An antibody Fv against holo-[acyl-carrier-protein] synthase

The target is a holo-[acyl-carrier-protein] synthase from Planctomycetaceae, possibly one domain of the full protein. Its sequence is: MGTSLCETIRIGRLIERHGERFLSRIYTPAEIIACRERTEYLQQFTMYWAIKDATVRAIGPYAGPGLSWREVLVQEDGNYRFEIVLRGELALVADRMKIGKIMVSAAHCRTMATANVIALHESLPAL

The site is mostly helical and rich in arginine, with hydrophobic side chains among the charged ones. The binder is an antibody Fv, numbered sequentially along each chain, and it starts as: VH: QVQLQESGPGLVKPSETLSLTCTVSGGSVNIGFLSWIRQPPGKGLEWIGYIDSSGRTSYNPSLKSRVTISVDTAKNQFSLNLNSVTAADTAVYYCARSGGADLKRREFEDDKAVWGQGTPVTVSS VL: DIVMTQSPLSLPVTPGEPASMSCRSSQSVLLGFGINLLDWYLQKPGQSPQLLIYLASDRASGVSDRFSGSGSGTNFTLKISRVEAEDVGVYYCMQTYDDSDTFGPGTKVDIK

Modelled complex:
């Protein structure tokens, strides 16, 4: 299980200081577009950051130091549900660990976001 | 292309206030992190502080009680005031702009970091 | 407060050969896995500092691929694969992790 808590102002300052260089290290182009167009867009970036960080905390002890945050793709279906899709080295790690499903729960207020991620072994029944 | 130029007196008497101004051209003073950095003769770089686009400041803890950084939007300038100077404040003073993302317009393209040429300041009687 | 140290403080180099220098922070500047808030600057003689590397490993625009940055957490390395005469100057690391940006003391690179 991985857990992350992040302040919106911290993400906002990092975007302001580093701009596209920071965003492209963390988010995919699709994620940038999706977050940027929301009314409270900095909150959205912060929530996606927390989900990615929590995912890495849940799986990252089994990954090498060269993994990328862009290997954790956050997808939102508009029903307040998030899906995580793994790419690259993280996908290989998840396959070696026999991970069948990744469960995510995320929440935010004005000033912060939190996320919890649970990686489930593939032997569990499909939900 | 953004350019920065420091201006101010080259000589300041001990106990007085050092006041420097940085003029921004080719861009807005309201974008990015606007910083002051100094370099004493023959020594390394010392960060003094910055002001961000929302007007929030952060200062080097060793200077914090004496430092003020401010923005003049009408003149497209930002300024440094350092109170109660001593000979230890003798240095070349640089202004710099880092970042360039406009959070209000949601424009995240980054500018190249830009530094002024530096202005020497001597604190002497 | 995060204290930055660099070694060596003086680095004599021979053109055409590799060079390497280190930067250490008193606290981790790792924001998340692979994201380190550590920049490298070069100040050539008589010039203002210029950004070489940001986020520990990414080259700034226009910077030669002879320069590379690596490291994580508290230990960072800047490498020059083949030193050229114009590489002379003082190399500073700088952390931006907390609200108090902090430069290291610098590594002075000179031709032998």
């Amino acid at each position: 299980m991985g857990t992350s808590l992040c302040e919106t102002i911290r993400i906002g300052r990092l975007i302001e200081r580093h701009g596209e260089r920071f965003l492209s290290r963390i988010y995919t182009p699709a994620e940038i577009i999706a977050c940027r167009e929301r009314t409270e867009y900095l909150q959205q970036f912060t929530m996606y950051w927390a989900i990615k960080d929590a995912t890495v905390r849940a799986i990252g002890p089994y990954a090498g130091p060269g993994l990328s945050w862009r290997e954790v793709l956050v997808q939102e279906d508009g029903n307040y549900r998030f899906e995580i899709v793994l790419r690259g080295e993280l996908a290989l790690v998840a396959d070696r660990m026999k991970i069948g499903k990744i469960m995510v729960s995320a929440a935010h207020c004005r000033t912060m976001a939190t996320a919890n991620v649970i990686a489930l072994h593939e032997s569990l029944p499909a939900l | 292309q953004v350019q920065l130029q420091e201006s101010g007196p080259g000589l300041v008497k001990p106990s007085e206030t050092l006041s420097l101004t940085c003029t921004v051209s080719g861009g807005s003073v309201n974008i990015g992190f606007l910083s002051w950095i100094r370099q004493p003769p023959g020594k390394g770089l010392e960060w003094i502080g910055y002001i961000d686009s929302s007007g929030r400041t952060s200062y080097n803890p060793s200077l914090k009680s004496r430092v003020t950084i401010s923005v003049d939007t009408a003149k497209n300038q930002f300024s440094l005031n350092l109170n109660s100077v001593t000979a230890a404040d003798t240095a070349v003073y640089y202004c710099a702009r880092s970042g360039g993302a406009d959070l209000k317009r949601r424009e995240f393209e980054d500018d190249k970091a830009v530094w002024g040429q530096g202005t020497p300041v001597t604190v002497s009687s | 407060d995060i204290v930055m140290t660099q070694s060596p403080l003086s680095l004599p180099v021979t053109p055409g050969e590799p060079a390497s220098m280190s930067c250490r922070s008193s606290q981790s500047v790792l924001l998340g896995f692979g994201i380190n808030l550590l920049d490298w600057y070069l100040q050539k003689p008589g010039q203002s500092p210029q950004l070489l590397i940001y986020l520990a490993s990414d080259r700034a625009s226009g910077v030669s691929d002879r320069f590379s940055g690596s490291g994580s957490g508290t230990n960072f390395t800047l490498k020059i694969s083949r030193v050229e005469a114009e590489d002379v100057g003082v190399y500073y690391c700088m952390q931006t992790y907390d609200d108090s940006d902090t430069f290291g003391p610098g590594t002075k690179v000179d031709i032998k």

All structures and binding effects here are computed, and none has been measured. Each design is built on and compared with the working design, the best so far.

The first design combines heavy-chain S53->Y with light-chain F33->Y/D58->A. S53 hydrogen-bonds to target E16, and D58 forms a salt bridge with target R25. Light-chain F33 lies against target V56, L67 and W69, its backbone hydrogen-bonded to W69. The combination is predicted to destabilize the complex greatly. Y53 keeps a backbone bond to target E16, but Y33 retains only target V56, and A58 loses the salt bridge. Either light-chain loss could matter, though neither is tested alone.

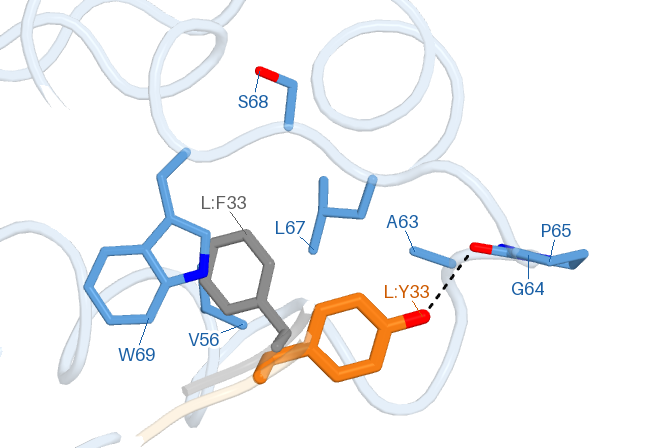
Light-chain F33->Y near target V56, L67 and W69, with the old side chain gray, the new one orange and target residues blue. Only one of the repeated predictions is pictured each time, with dashes for its possible hydrogen bonds; a bond that most other predictions lack is treated as absent in the text.

Light-chain D99->K reverses a charge in CDR-L3 that only grazes target R13. Predicted stability stays about the same, so the starting design remains the working design. The lysine is just as peripheral, probably too loosely engaged for its charge to count.

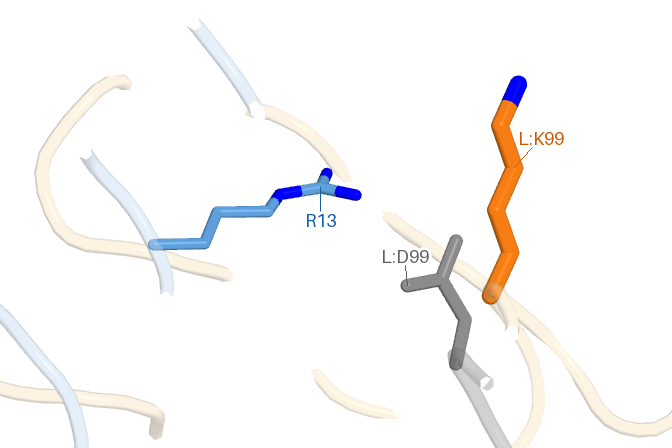
Light-chain D99->K beside target R13.

Heavy-chain A101->R lengthens a CDR-H3 residue that rests against target E16. No appreciable change is predicted, and the replacement is dropped. The arginine finds no steady partner despite the nearby glutamate, while neighboring loop residues lose some contacts and gain others.

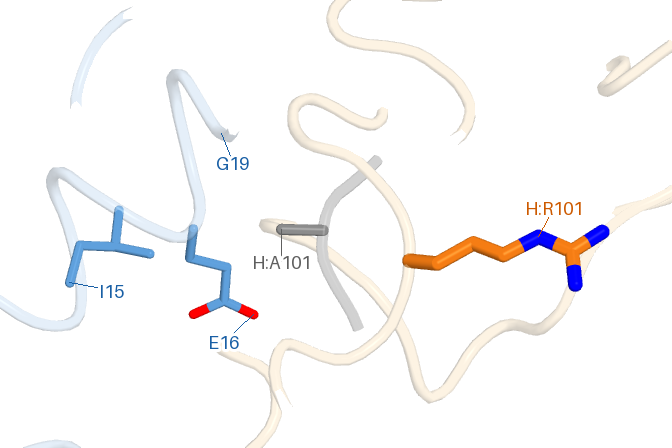
Heavy-chain A101->R with target I15, E16 and G19.

Light-chain F33->T puts a small, branched, polar residue in CDR-L1, where the ring meets target V56, L67 and W69. It is predicted to destabilize the complex severely and is discarded. No reliable bound arrangement emerges, so the cause is uncertain, but threonine may suit neither this hydrophobic patch nor the loop's shape.

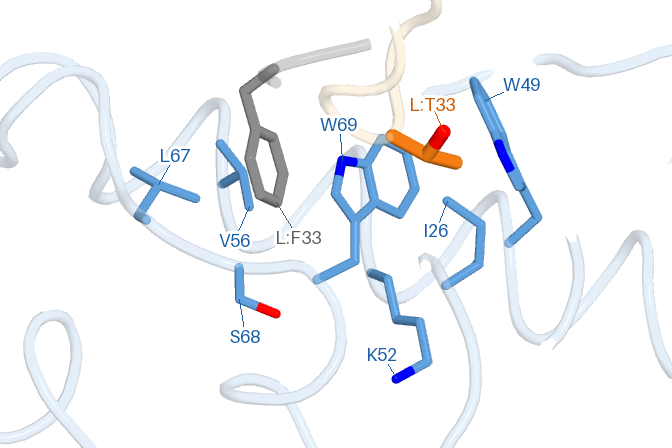
Light-chain F33->T, overlaid on the working design's pose, near target V56, L67 and W69.

Light-chain L37->D places an acid where leucine touches target L14. This design is predicted to destabilize the complex and is not kept. The aspartate merely brushes target H18, and heavy-chain Y50 and D52 lose their bonds to target R13. Even on an arginine-rich surface, a charge is probably a poor substitute for a leucine-to-leucine contact.

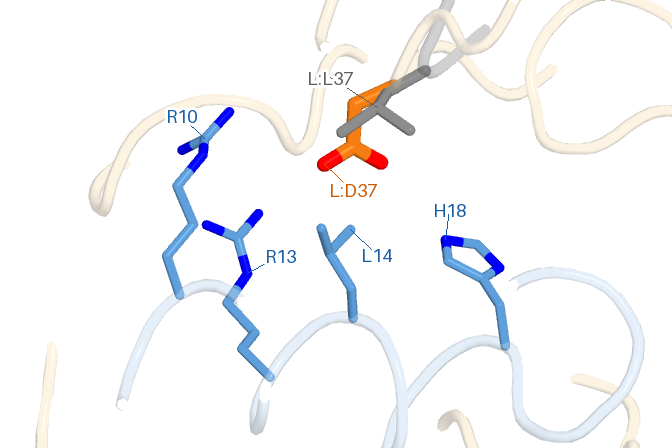
Light-chain L37->D among target R10, R13, L14 and H18.

Light-chain L55->R changes a CDR-L2 leucine lying against target R25. The prediction is a large destabilization, and the working design stands. The model cannot place this variant with confidence, although repulsion from target R21 and R25 is a plausible cause.

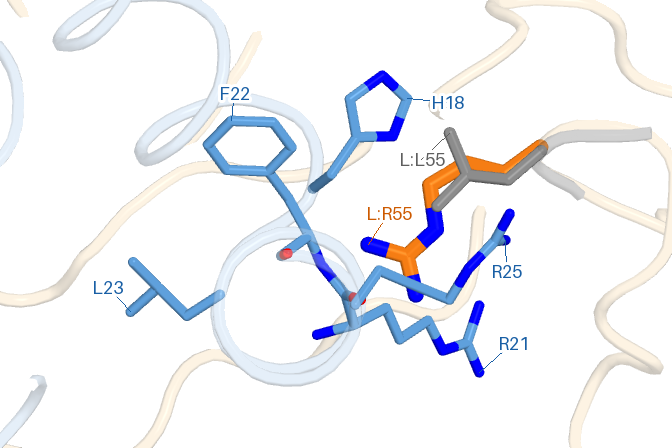
Light-chain L55->R, overlaid on the working design's pose, near target H18, R21 and R25.

Heavy-chain S98->N enlarges a CDR-H3 residue at the fringe of target R17. The complex is predicted to be about as stable as before, and serine stays. Asparagine only skims target E16 and R17, and the loss of a backbone bond between heavy-chain G99 and target R17 carries no evident cost.

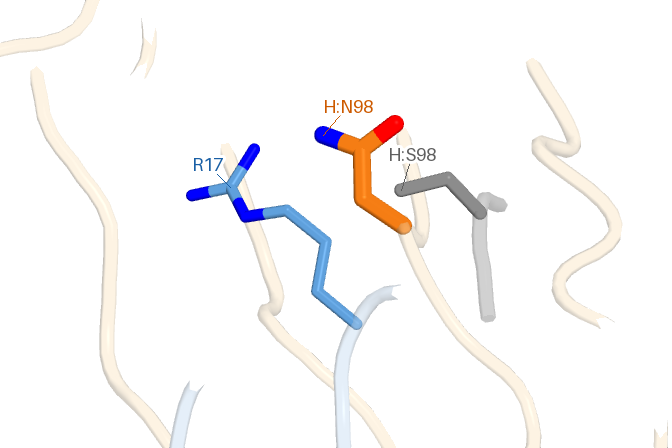
Heavy-chain S98->N beside target R17.

Light-chain F33->P removes the ring that contacts target V56, L67 and W69. The replacement is predicted to stabilize the complex, and this becomes the working design. Proline touches target V56, R57 and W69 and preserves the backbone hydrogen bond to W69. It may hold the loop in a favorable shape while still offering a nonpolar surface, which threonine would do less well. CDR-H3 also shifts: heavy-chain E109 takes over from F108 in bonding to the target E20 backbone, D111 bonds to target H18, and D110 loses its salt bridge with target R21.

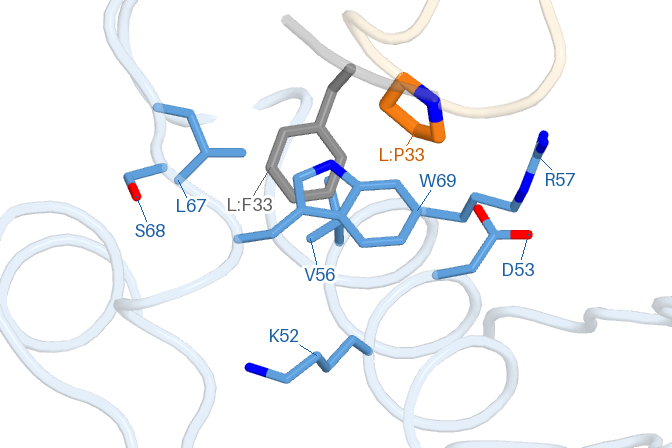
Light-chain F33->P with target V56, R57, L67 and W69.

Light-chain L31->F enlarges a CDR-L1 residue that now contacts target R10 and W49. Predicted stability is essentially unchanged, so leucine stays. The ring additionally reaches target I11 and L14, but light-chain D58 packs less against target R25, which may offset the gain.

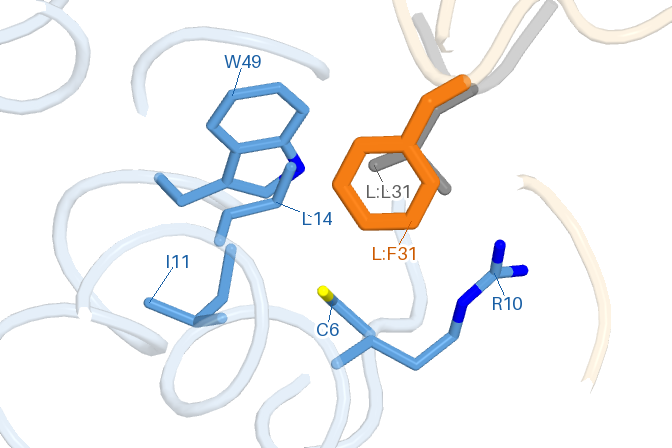
Light-chain L31->F among target R10, I11, L14 and W49.

The next design is heavy-chain F33->P/G99->P/R106->I. Heavy-chain F33 covers target R13, E16 and R17, while G99 hardly reaches the last two. R106 lies against target R36 and Y41 and hydrogen-bonds to the backbone of target R36, R38 and T39. Together the replacements are predicted to destabilize the complex, and none is kept. The prolines give up target R13 and pick up R21, respectively. I106 loses the hydrogen bonds, and heavy-chain F108 pulls away from target I15, R36 and Y41. A loosened CDR-H3 is a likely reason, but the blame cannot be assigned to one replacement.

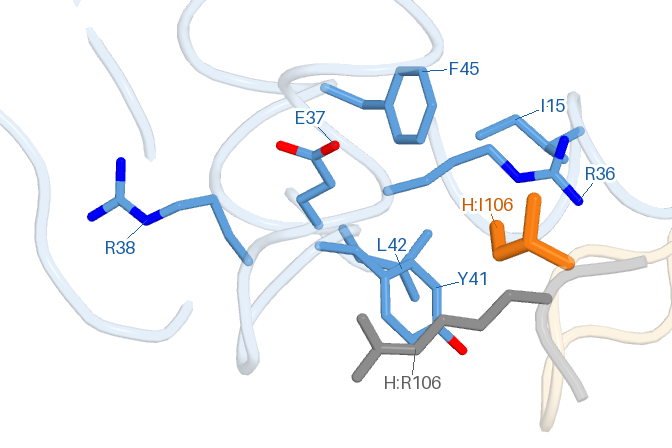
Heavy-chain R106->I near target R36, R38 and Y41.

Heavy-chain F33->I is paired with light-chain V29->L/P33->F. The heavy-chain ring spans target R13, E16 and R17, V29 has no steady contact, and P33 sits on target V56, R57 and W69. The predicted net effect is negligible, leaving the working design in place. I33 lets go of target R13, and L29 makes no lasting contact. The restored light-chain phenylalanine spreads toward target G60, P61 and L67, with backbone bonds to target D53 and W69. A ring evidently remains workable here, though the other replacements may mask its own effect.

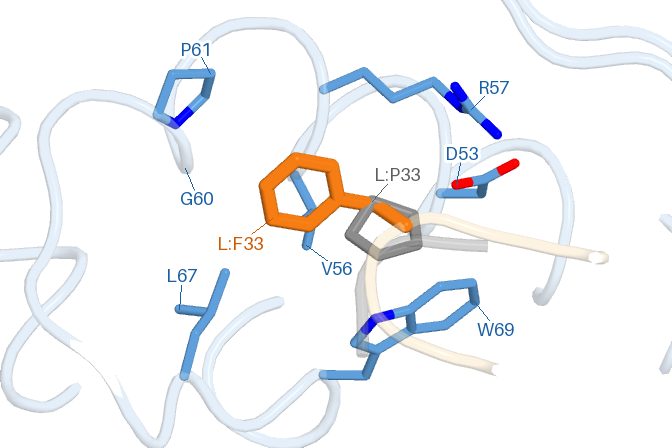
Light-chain P33->F with target D53, V56, R57, L67 and W69.

Another design joins heavy-chain R106->L to light-chain G34->Y/D58->E. R106 bonds to the target backbone around R36 to T39, the G34 backbone bonds to target R25, and D58 pairs with that same arginine. This set is predicted to destabilize the complex and is set aside. E58 keeps the salt bridge, and Y34 trades target R25 for I26, L67 and W69. L106 keeps its packing and its own backbone bond but lacks arginine's side-chain bonds, and heavy-chain F108 loses target Y41 and F45. The parallel with the isoleucine design suggests that R106 helps seat F108, although neither design isolates it.

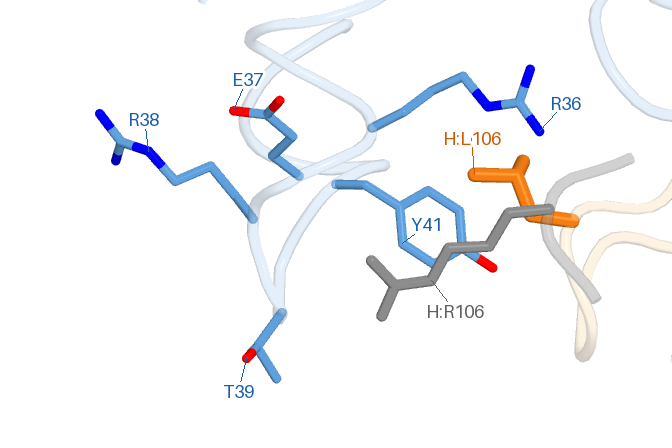
Heavy-chain R106->L near target R36, R38, T39 and Y41.

Heavy-chain Y50->S shrinks a CDR-H2 residue that by now only brushes target R13 and R17. The prediction shows no real difference, and tyrosine is retained. Serine makes no steady contact, so the ring appears to contribute little.

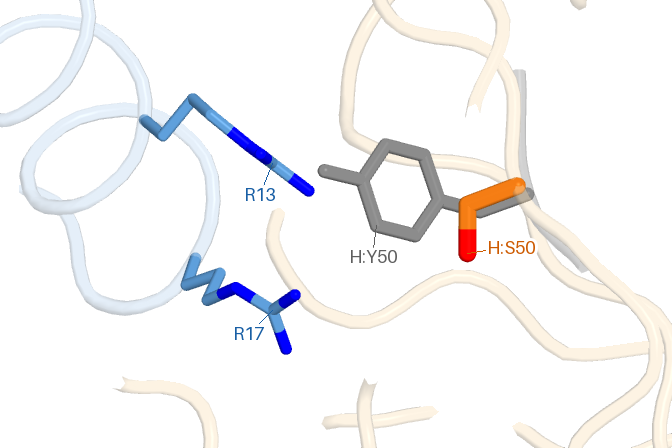
Heavy-chain Y50->S beside target R13 and R17.

Heavy-chain Y50->K comes with light-chain L31->I/L55->R. Y50 is at the edge of target R13 and R17, L31 touches target R10 and W49, and L55 now just skirts target L14, H18, F22 and R25. The design is predicted to destabilize the complex and goes no further. K50 sits close to target R17, and R55, though bonded to target H18, is close to R21. I31 moves to target L14 and F22, while light-chain P33 loses target V56 and R57. Charge repulsion would fit the earlier L55->R result, but the displaced CDR-L1 may also contribute.

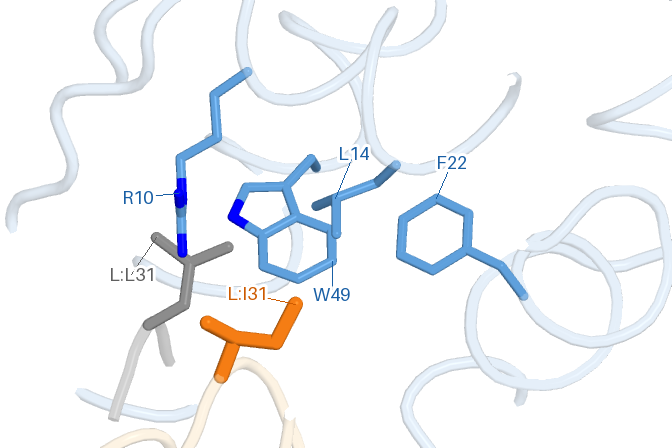
Light-chain L31->I with target R10, L14, F22 and W49.

Heavy-chain Y50->N puts an amide in place of the ring that grazes target R13 and R17. It leaves predicted stability about level and is not adopted. Asparagine scarcely reaches target R17 and, like serine, suggests that a smaller neutral residue is tolerated.

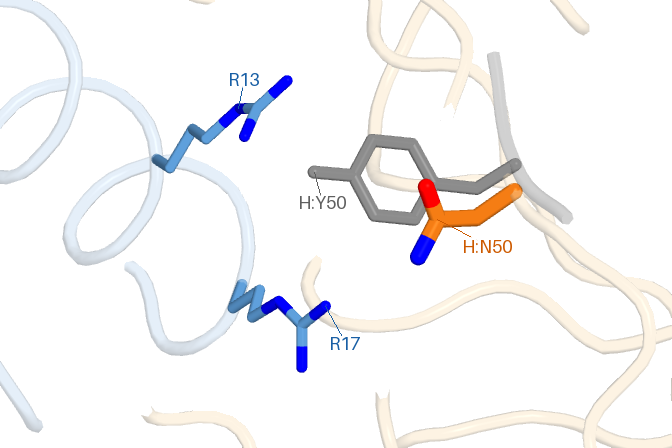
Heavy-chain Y50->N beside target R13 and R17.

Heavy-chain D111->G is combined with light-chain L31->F/A60->E. D111 hydrogen-bonds to target H18, L31 contacts target R10 and W49, and A60 lies just within reach of target R21. The combination is predicted to stabilize the complex and becomes the working design. E60 forms a salt bridge with target R21, which also gains hydrogen bonds from the backbones of heavy-chain G111 and D110. F31 again adds target I11 and L14. Since L31->F alone made little difference, the new bonds around target R21 are the likelier source of the gain, though the replacements may act together.

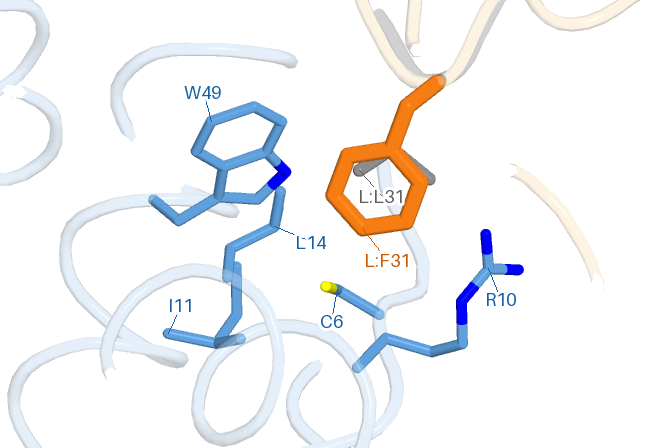
Light-chain L31->F among target R10, I11, L14 and W49.

This is the best design overall, carrying heavy-chain D111->G and light-chain L31->F/F33->P/A60->E. Its interface is modelled with confidence, and it is predicted to form a much more stable complex than the starting design. Its sequence is: VH: QVQLQESGPGLVKPSETLSLTCTVSGGSVNIGFLSWIRQPPGKGLEWIGYIDSSGRTSYNPSLKSRVTISVDTAKNQFSLNLNSVTAADTAVYYCARSGGADLKRREFEDGKAVWGQGTPVTVSS VL: DIVMTQSPLSLPVTPGEPASMSCRSSQSVLFGPGINLLDWYLQKPGQSPQLLIYLASDRESGVSDRFSGSGSGTNFTLKISRVEAEDVGVYYCMQTYDDSDTFGPGTKVDIK

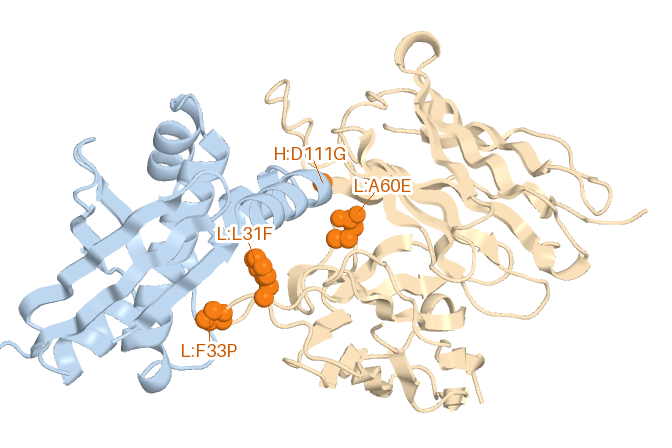
The final complex, with the target pale blue, the binder pale orange and the side chains that differ from the start as orange spheres.

The predictions favor a binder that covers this target's hydrophobic patches and offers acids to its arginines where they can pair directly. On the light chain, position 33 does best as proline against target V56 and W69, with its backbone bond to W69 intact, and phenylalanine is workable. Leucine at 37 suits target L14, and leucine or phenylalanine at 31 suits target R10 and W49. Acids at light-chain 58, 60 and 101 meet target R25, R21 and R17, respectively.

On the heavy chain, the modelled interface rests on hydrophobic L103 and F108 around target I15, with R106 bonding to the target backbone at R36, R38 and T39. Heavy-chain F33 and S53 engage target E16, and the backbone at 110 and 111 holds target R21. These roles are inferred from contacts and combined replacements. Heavy-chain 50, 98 and 101 and light-chain 99 tolerate the single replacements tried but gain nothing from them. The predictions argue against threonine at light-chain 33, aspartate at 37 and arginine at 55, and, less firmly, against trading heavy-chain R106 for an aliphatic residue.